# Mutating a helical minibinder against BamD

The surface this binder covers is a patch of helices, rich in aromatic side chains, and the loop that runs out of it. It belongs to BamD, an outer membrane protein assembly factor, here from Maribacter. The binder is a 64-residue minibinder with two helices joined by a loop.

Target sequence: MRQFFVLGVLLVVFQSCSEYQKVLKKDDVKAKYDMAEKLYNEEDYKRANRLFEQIAPKYVGKPQGERVMFFLADSYFERGDYNMAGYQFERFIKSYPKSDKLAEASFIGAKSYYELSPRYSLDRDRHG

Starting binder: QRLSELIEEIEEFLEKFEKRLRREAEDPDLSEEEKEFLEKMMIYAEILMKVKDELKKKKEEEEQ

The two are predicted to dock like this:
Amino acid sequence: MRQFFVLGVLLVVFQSCSEYQKVLKKDDVKAKYDMAEKLYNEEDYKRANRLFEQIAPKYVGKPQGERVMFFLADSYFERGDYNMAGYQFERFIKSYPKSDKLAEASFIGAKSYYELSPRYSLDRDRHG
Amino acid sequence: QRLSELIEEIEEFLEKFEKRLRREAEDPDLSEEEKEFLEKMMIYAEILMKVKDELKKKKEEEEQ
């Protein structure tokens, strides 16, 4: 019983890995965008983030550029890369100062840096 | 309603954020890396204050 379940899970994992690797290597911005959005909605932020990294430069000046840039930044935040999340949200705010997402971007960017606050004063106390 | 909730969340966070900034800025032995990090936090605090003010103005306009 458990061996059939494990084998079934392995087959699904291999198929997903193969499809992701094909899209990752393919020079097809729409396919990358569609898969990145799907992965993001499935909360696979690491894989979504990788695809958004590839396509974000190609969306500069296009209608979906704001959306892609926001999802790039948020995928860093959701995967716990607060340094990069804070940096990318700063870029979003500068690039899209009239965005309907400006308040959200500012808030998440601030939360990213709040998580990374310096701990020098605590370390200094330990050097007694 | 949603706008009011967002404004309140931002205000509550700003209070915590500014309190922590003040505490960190009083440390005289910050490294250059820590100073740069503190500067980024100050920039975000300023941005959030402006965003909060703009959201309050938007809320007032929607109520008219």
């Amino acid at each position: 019983m458990r061996q059939f379940f494990v084998l079934g899970v392995l087959l699904v994992v291999f198929q997903s890995c193969s499809e992701y690797q094909k899209v990752l290597k393919k020079d097809d911005v729409k396919a990358k965008y569609d898969m990145a959005e799907k992965l993001y909605n499935e909360e696979d932020y690491k894989r979504a983030n990788r695809l958004f990294e590839q396509i974000a430069p190609k969306y500069v000046g296009k209608p979906q550029g704001e959306r892609v840039m926001f999802f790039l930044a948020d995928s860093y935040f959701e995967r716990g890369d607060y340094n990069m999340a804070g940096y990318q949200f700063e870029r979003f705010i500068k690039s899209y100062p009239k965005s309907d997402k400006l308040a959200e971007a500012s808030f998440i960017g601030a939360k990213s840096y709040y998580e990374l606050s310096p701990r020098y004063s605590l370390d200094r106390d330990r050097h007694g | 309603q949603r706008l009011s909730e967002l404004i309140e969340e931002i205000e509550e966070f700003l209070e915590k954020f500014e309190k922590r900034l003040r505490r960190e800025a009083e440390d005289p032995d910050l490294s250059e890396e820590e100073k740069e990090f503190l500067e980024k936090m100050m920039i975000y605090a300023e941005i959030l204050m402006k965003v909060k003010d703009e959201l309050k103005k938007k809320k007032e306009e929607e109520e008219q």

All structures and binding effects here come from computation, not from experiment.

At the start, binder helix 1 lies along target F107, A110, K111 and Y114. Helix 2 runs from target P118 past Y113, E90 and I93 to A103. Each mutant is built on the running best and compared with it. Mutations always refer to the binder.

## F17L, D29L, F37Q and E54M

This mutant scores below the starting design. In helix 2, binder F37 rests on target Y113, L116, S117 and P118, whereas glutamine reaches only L116. A polar amide probably suits this largely nonpolar patch poorly, though the other mutations may contribute. Binder L17 keeps target Y114, L29 has no steady partner, and M54 finds target L102. The starting design remains the running best.

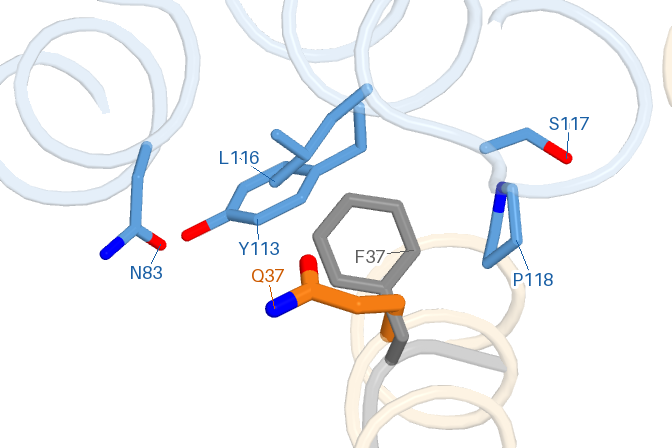
F37Q near target Y113, L116, S117 and P118, with the old side chain gray, the new one orange and target residues blue, as in all close-ups. Here and below, any dashes link polar atoms that lie close in one sampled model; the discussion ignores those that don't recur across predictions.

## E9D

E9D is predicted to be tolerated, with no real change. Aspartate keeps the charge and is one methylene shorter, yet still lies against target F107. That contact in helix 1 apparently does not need the extra length. The running best keeps E9.

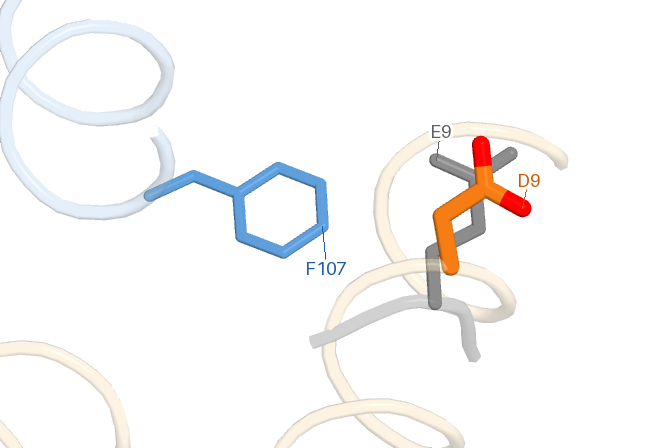
E9D beside target F107.

## I10Q, D29W and L30F

By the model, this mutant is far less likely to bind. It has no reliable placement on the target, so its contacts cannot be read. Binder I10 had leaned on target F107, and glutamine may be a poor substitute for that hydrocarbon. Loop positions 29 and 30 had no lasting contacts, but new aromatics there could disturb the fold. All are discarded.

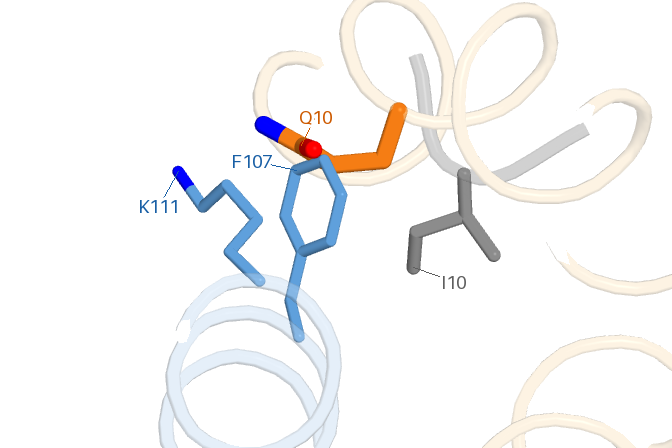
I10Q near target F107 and K111, with the mutant overlaid on the earlier pose.

## L6Y, F13L and I47F

Together these mutations score level with the running best. Binder Y6 still meets target F107, and L13 keeps F107, A110 and Y114 while releasing K111. Binder F47 extends from target I93 to E90 and K94. Elsewhere, binder F17 gains target A110, R20 loses Y114, and L48 loses F107. Gains and losses may cancel, and nothing is carried forward.

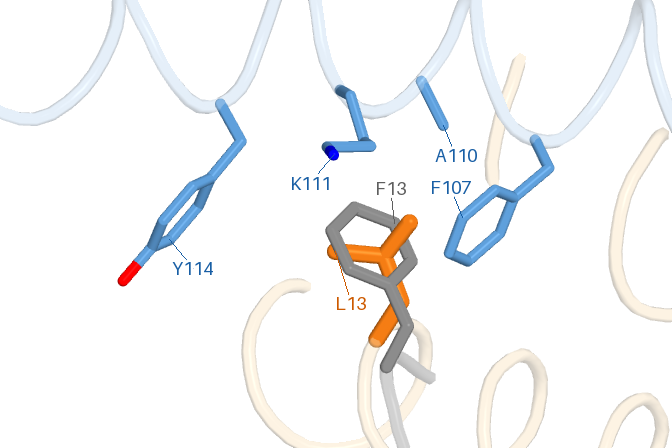
F13L among target F107, A110, K111 and Y114.

## L6F, F13L, R23Q and Y44F

This combination is predicted to be advantageous. Binder F6 spans target A103 as well as F107, L13 keeps the phenylalanine's partners, and position 23 stays out of the interface. Removing the hydroxyl from binder Y44 sacrifices hydrogen bonds to the backbone of target G86 and E90, but F44 adds I93 and stays against G109 and A110.

Such small residues leave room for a ring to lie close to the target helix, so nonpolar fit may matter more here than those bonds. Binder F17 also gains target A110, while I10 loses F107 and R20 loses Y114. No single mutation can be credited, and all four enter the running best.

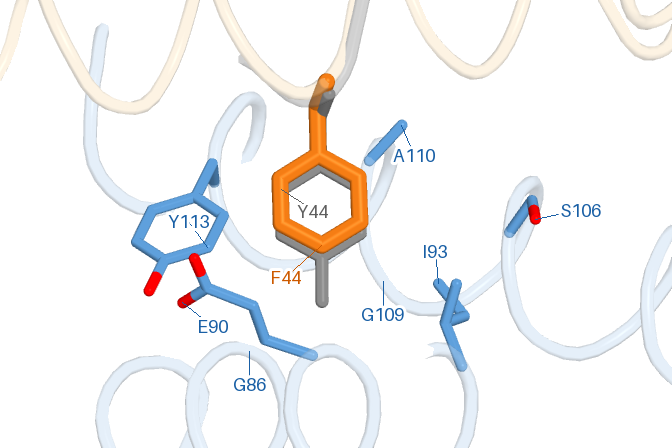
Y44F among target G86, E90, I93, G109, A110 and Y113.

## F6Y, E34R and L48I

The mutant scores far below the running best and has no dependable pose. Binder F6 had covered target A103 and F107, L48 had met S106 and A110, and E34 had grazed Y120. Tyrosine at 6 was tolerated in an earlier combination. One suspect is the charge reversal at 34, near a target loop carrying several arginines, but it is not tested alone. None is kept.

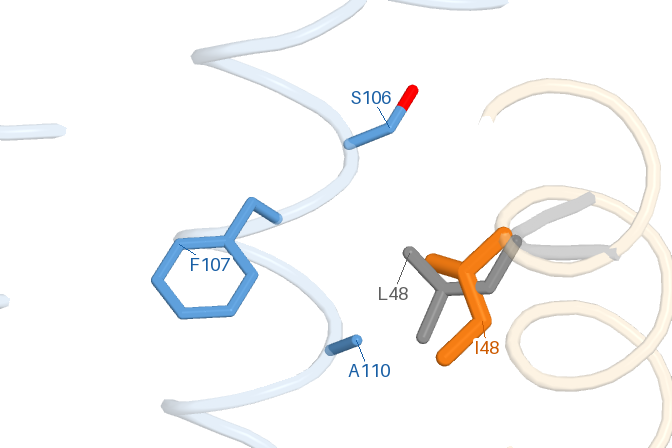
L48I near target S106, F107 and A110.

## R20K, E33D, E34D and L48I

These substitutions are predicted to be damaging, although each is conservative. Binder K20 keeps the hydrogen bond to target S117 and adds one to the Y114 backbone. Binder D34 forms a salt bridge with target R119, I48 keeps S106 and A110, and D33 has no stable contact.

The contacts do not explain the decline. Aspartate and isoleucine favor helices less than glutamate and leucine do, which may matter. The running best is unchanged.

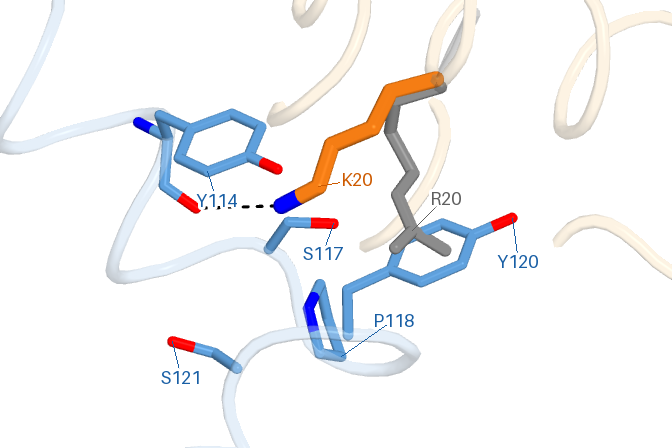
R20K near target Y114, S117 and P118.

## E9D, K16G and E24V

With these mutations, the design is more likely to bind, by the model. Binder D9 stays on target F107, glycine at 16 gives up most of lysine's contact with Y114, and V24 just brushes Y120. Nearby, binder R20 gains target P118 and E33 hydrogen-bonds to Y120.

E9D alone was neutral earlier, so the changes at 16 and 24 may be what lets the binder settle against the target loop. All three are carried forward.

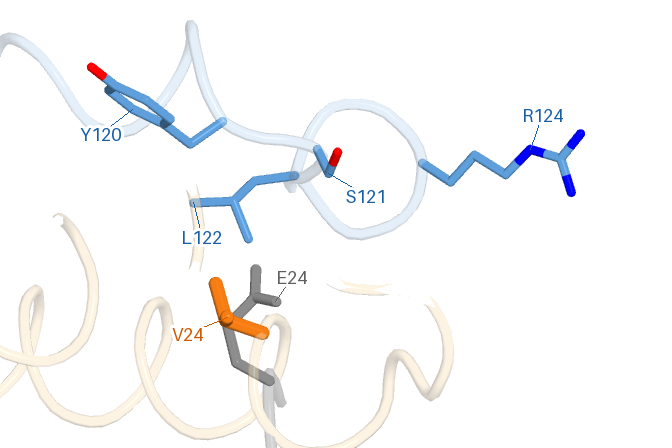
E24V near target Y120, L122 and R124.

## G16D, F17E, R20W and L48F

This set is predicted to be severely damaging, and the model cannot place it with confidence. Binder F17 had covered target A110 and Y114, where glutamate would put a charge against nonpolar surface. Tryptophan cannot reproduce the flexible, polar reach of binder R20 to target S117. Binder D16 adds another charge near Y114, and F48 adds bulk near S106 and A110. Any of these could be responsible, and the set is dropped.

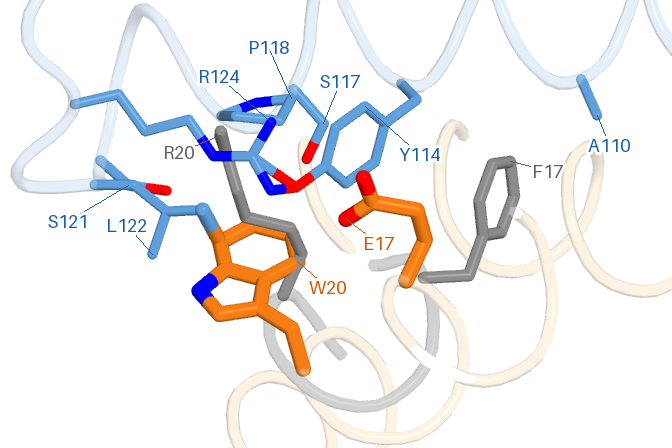
R20W and F17E near target A110, Y114, S117 and P118.

## R20Q

R20Q scores below the running best. Glutamine still touches target Y114 and hydrogen-bonds to S117, but trades P118 for Y120. Binder E33 and F37 meanwhile lose their hold on Y120. Arginine's length and broad guanidinium group probably fit the junction of helix and loop better, so R20 stays.

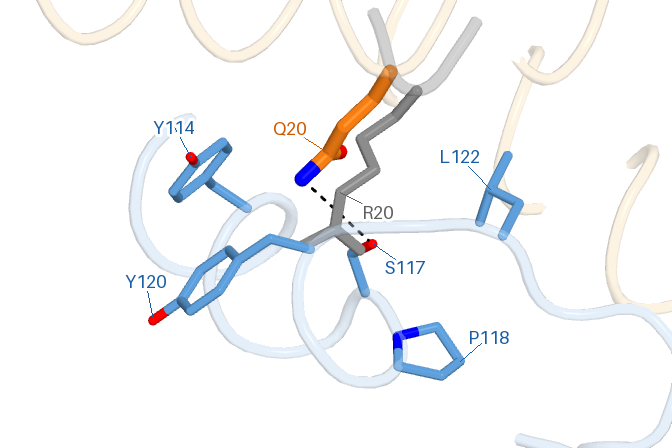
R20Q near target Y114, S117, P118 and Y120.

## L13Y, K19N, E33L and K40Y

The model makes this mutant much less likely to bind and finds no convincing pose. Tyrosine at 13 would bring a hydroxyl among target F107, A110, K111 and Y114, where both leucine and phenylalanine have fitted. Binder L33 cannot make glutamate's hydrogen bond to target Y120, and Y40 cannot form lysine's salt bridge with E90. Position 19 had no steady partner. The causes cannot be separated here, and none is retained.

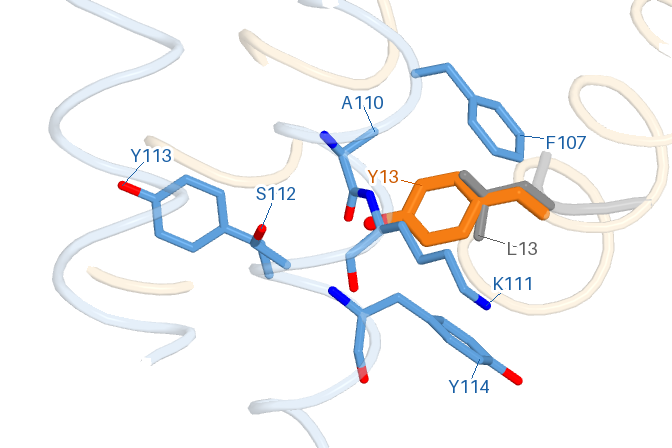
L13Y among target F107, A110, K111 and Y114, with the mutant superimposed on the earlier pose.

## K40Y

On its own, K40Y scores far below the running best. In helix 2, lysine lays its hydrocarbon chain on target Y113 and pairs its charge with E90. Tyrosine keeps only Y113, while binder R20 loses target P118 and E33 loses its hydrogen bond to Y120.

The salt bridge therefore looks important, although ring bulk may also hurt. This mutation could account for much of the previous mutant's decline. K40 stays.

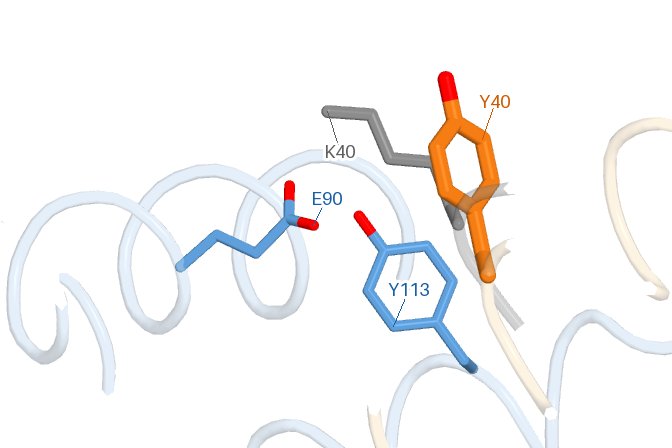
K40Y beside target E90 and Y113.

## F6Y, D9S, K19H and M41A

These four are predicted to be highly damaging, leaving the binder's position uncertain. Binder F6 and D9 both lay against target F107, so that site is altered twice. Alanine removes most of the binder M41 side chain, which reached target S117, while K19 had no lasting contact. Thinner packing on both helices is a plausible cause. The running best stands.

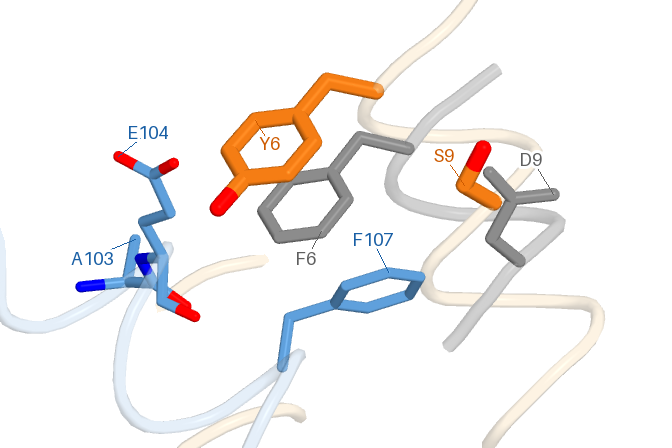
F6Y and D9S near target A103, E104 and F107.

## I10L

I10L scores about the same as the running best. Leucine only skims target F107, where isoleucine sat firmly, and binder L48 also loses that ring. Some looseness here seems acceptable when the side chain stays hydrophobic. I10 is retained.

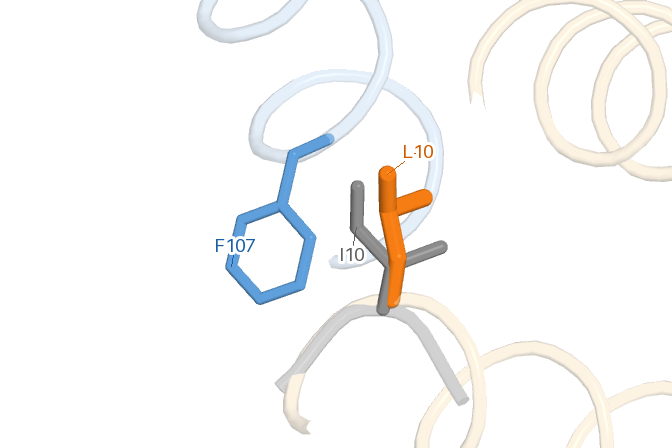
I10L beside target F107.

## F37V

F37V is predicted to be advantageous. Valine keeps target Y113, L116 and S117 but lets go of Y120, as do binder E33 and E34. In exchange, E34 meets target P118, and binder R20 reaches R119 despite their like charges.

A compact nonpolar side chain may let the target loop sit more snugly, while holding the patch that glutamine largely lost. V37 joins the running best.

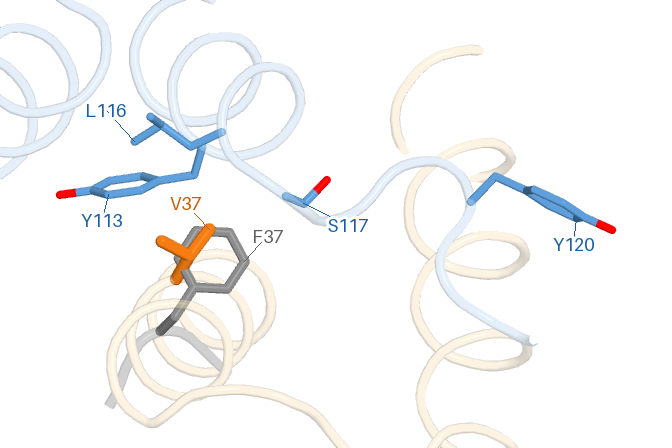
F37V near target Y113, L116, S117 and Y120.

## D9E, R20Q, E34D and V37K

This mutant scores far below the running best. Binder E9 keeps target F107, as expected from the neutral reverse swap. Q20 loses P118, R119 and the hydrogen bonds to Y114, while D34 lacks glutamate's salt bridge with target R126. Binder K37 touches only L116, just as glutamine did, and M41 loses target Y114.

R20Q was already harmful alone, and a charge on the nonpolar patch probably adds to the cost. None is kept.

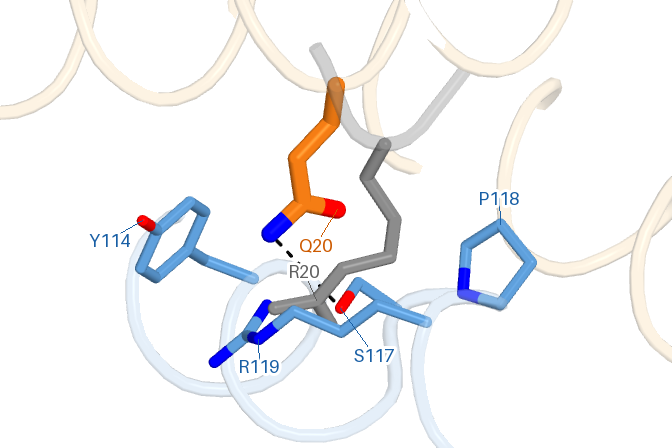
R20Q near target Y114, S117, P118 and R119.

## The best design overall

The best design carries L6F, E9D, F13L, K16G, R23Q, E24V, F37V and Y44F. It scores far above the start, and its predicted interface is confident.

Final binder: QRLSEFIEDIEELLEGFEKRLRQVAEDPDLSEEEKEVLEKMMIFAEILMKVKDELKKKKEEEEQ

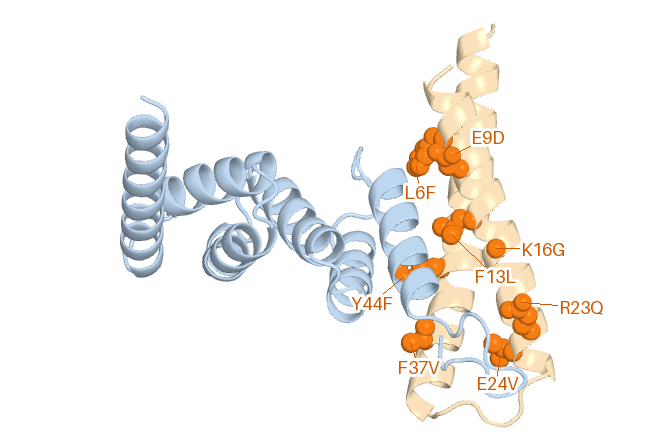
The whole final complex, with the target pale blue, the binder pale orange and side chains that differ from the start as orange spheres.

## What this target wants

The predictions favor hydrophobic cover for the target helix from A103 to Y114. Binder F6, I10, L13 and F17 supply it from one side, and F44, L48 and V51 from the other, though none of their individual contributions is established. Position 9 accepts either acidic residue, and position 10 either isoleucine or leucine.

Single mutations give the clearest guidance. The model prefers lysine to tyrosine at binder position 40, opposite target E90, and arginine to glutamine at 20, beside Y114, S117 and P118. At 37 it prefers compact valine to phenylalanine against Y113 and L116. Glutamate at 34 also suits the target's arginine-rich loop.

Above all, the predictions argue against replacing K40 with an aromatic ring. They also caution against shortening R20 and, on weaker evidence from combined mutations, against polar or charged side chains at 10, 17 and 37.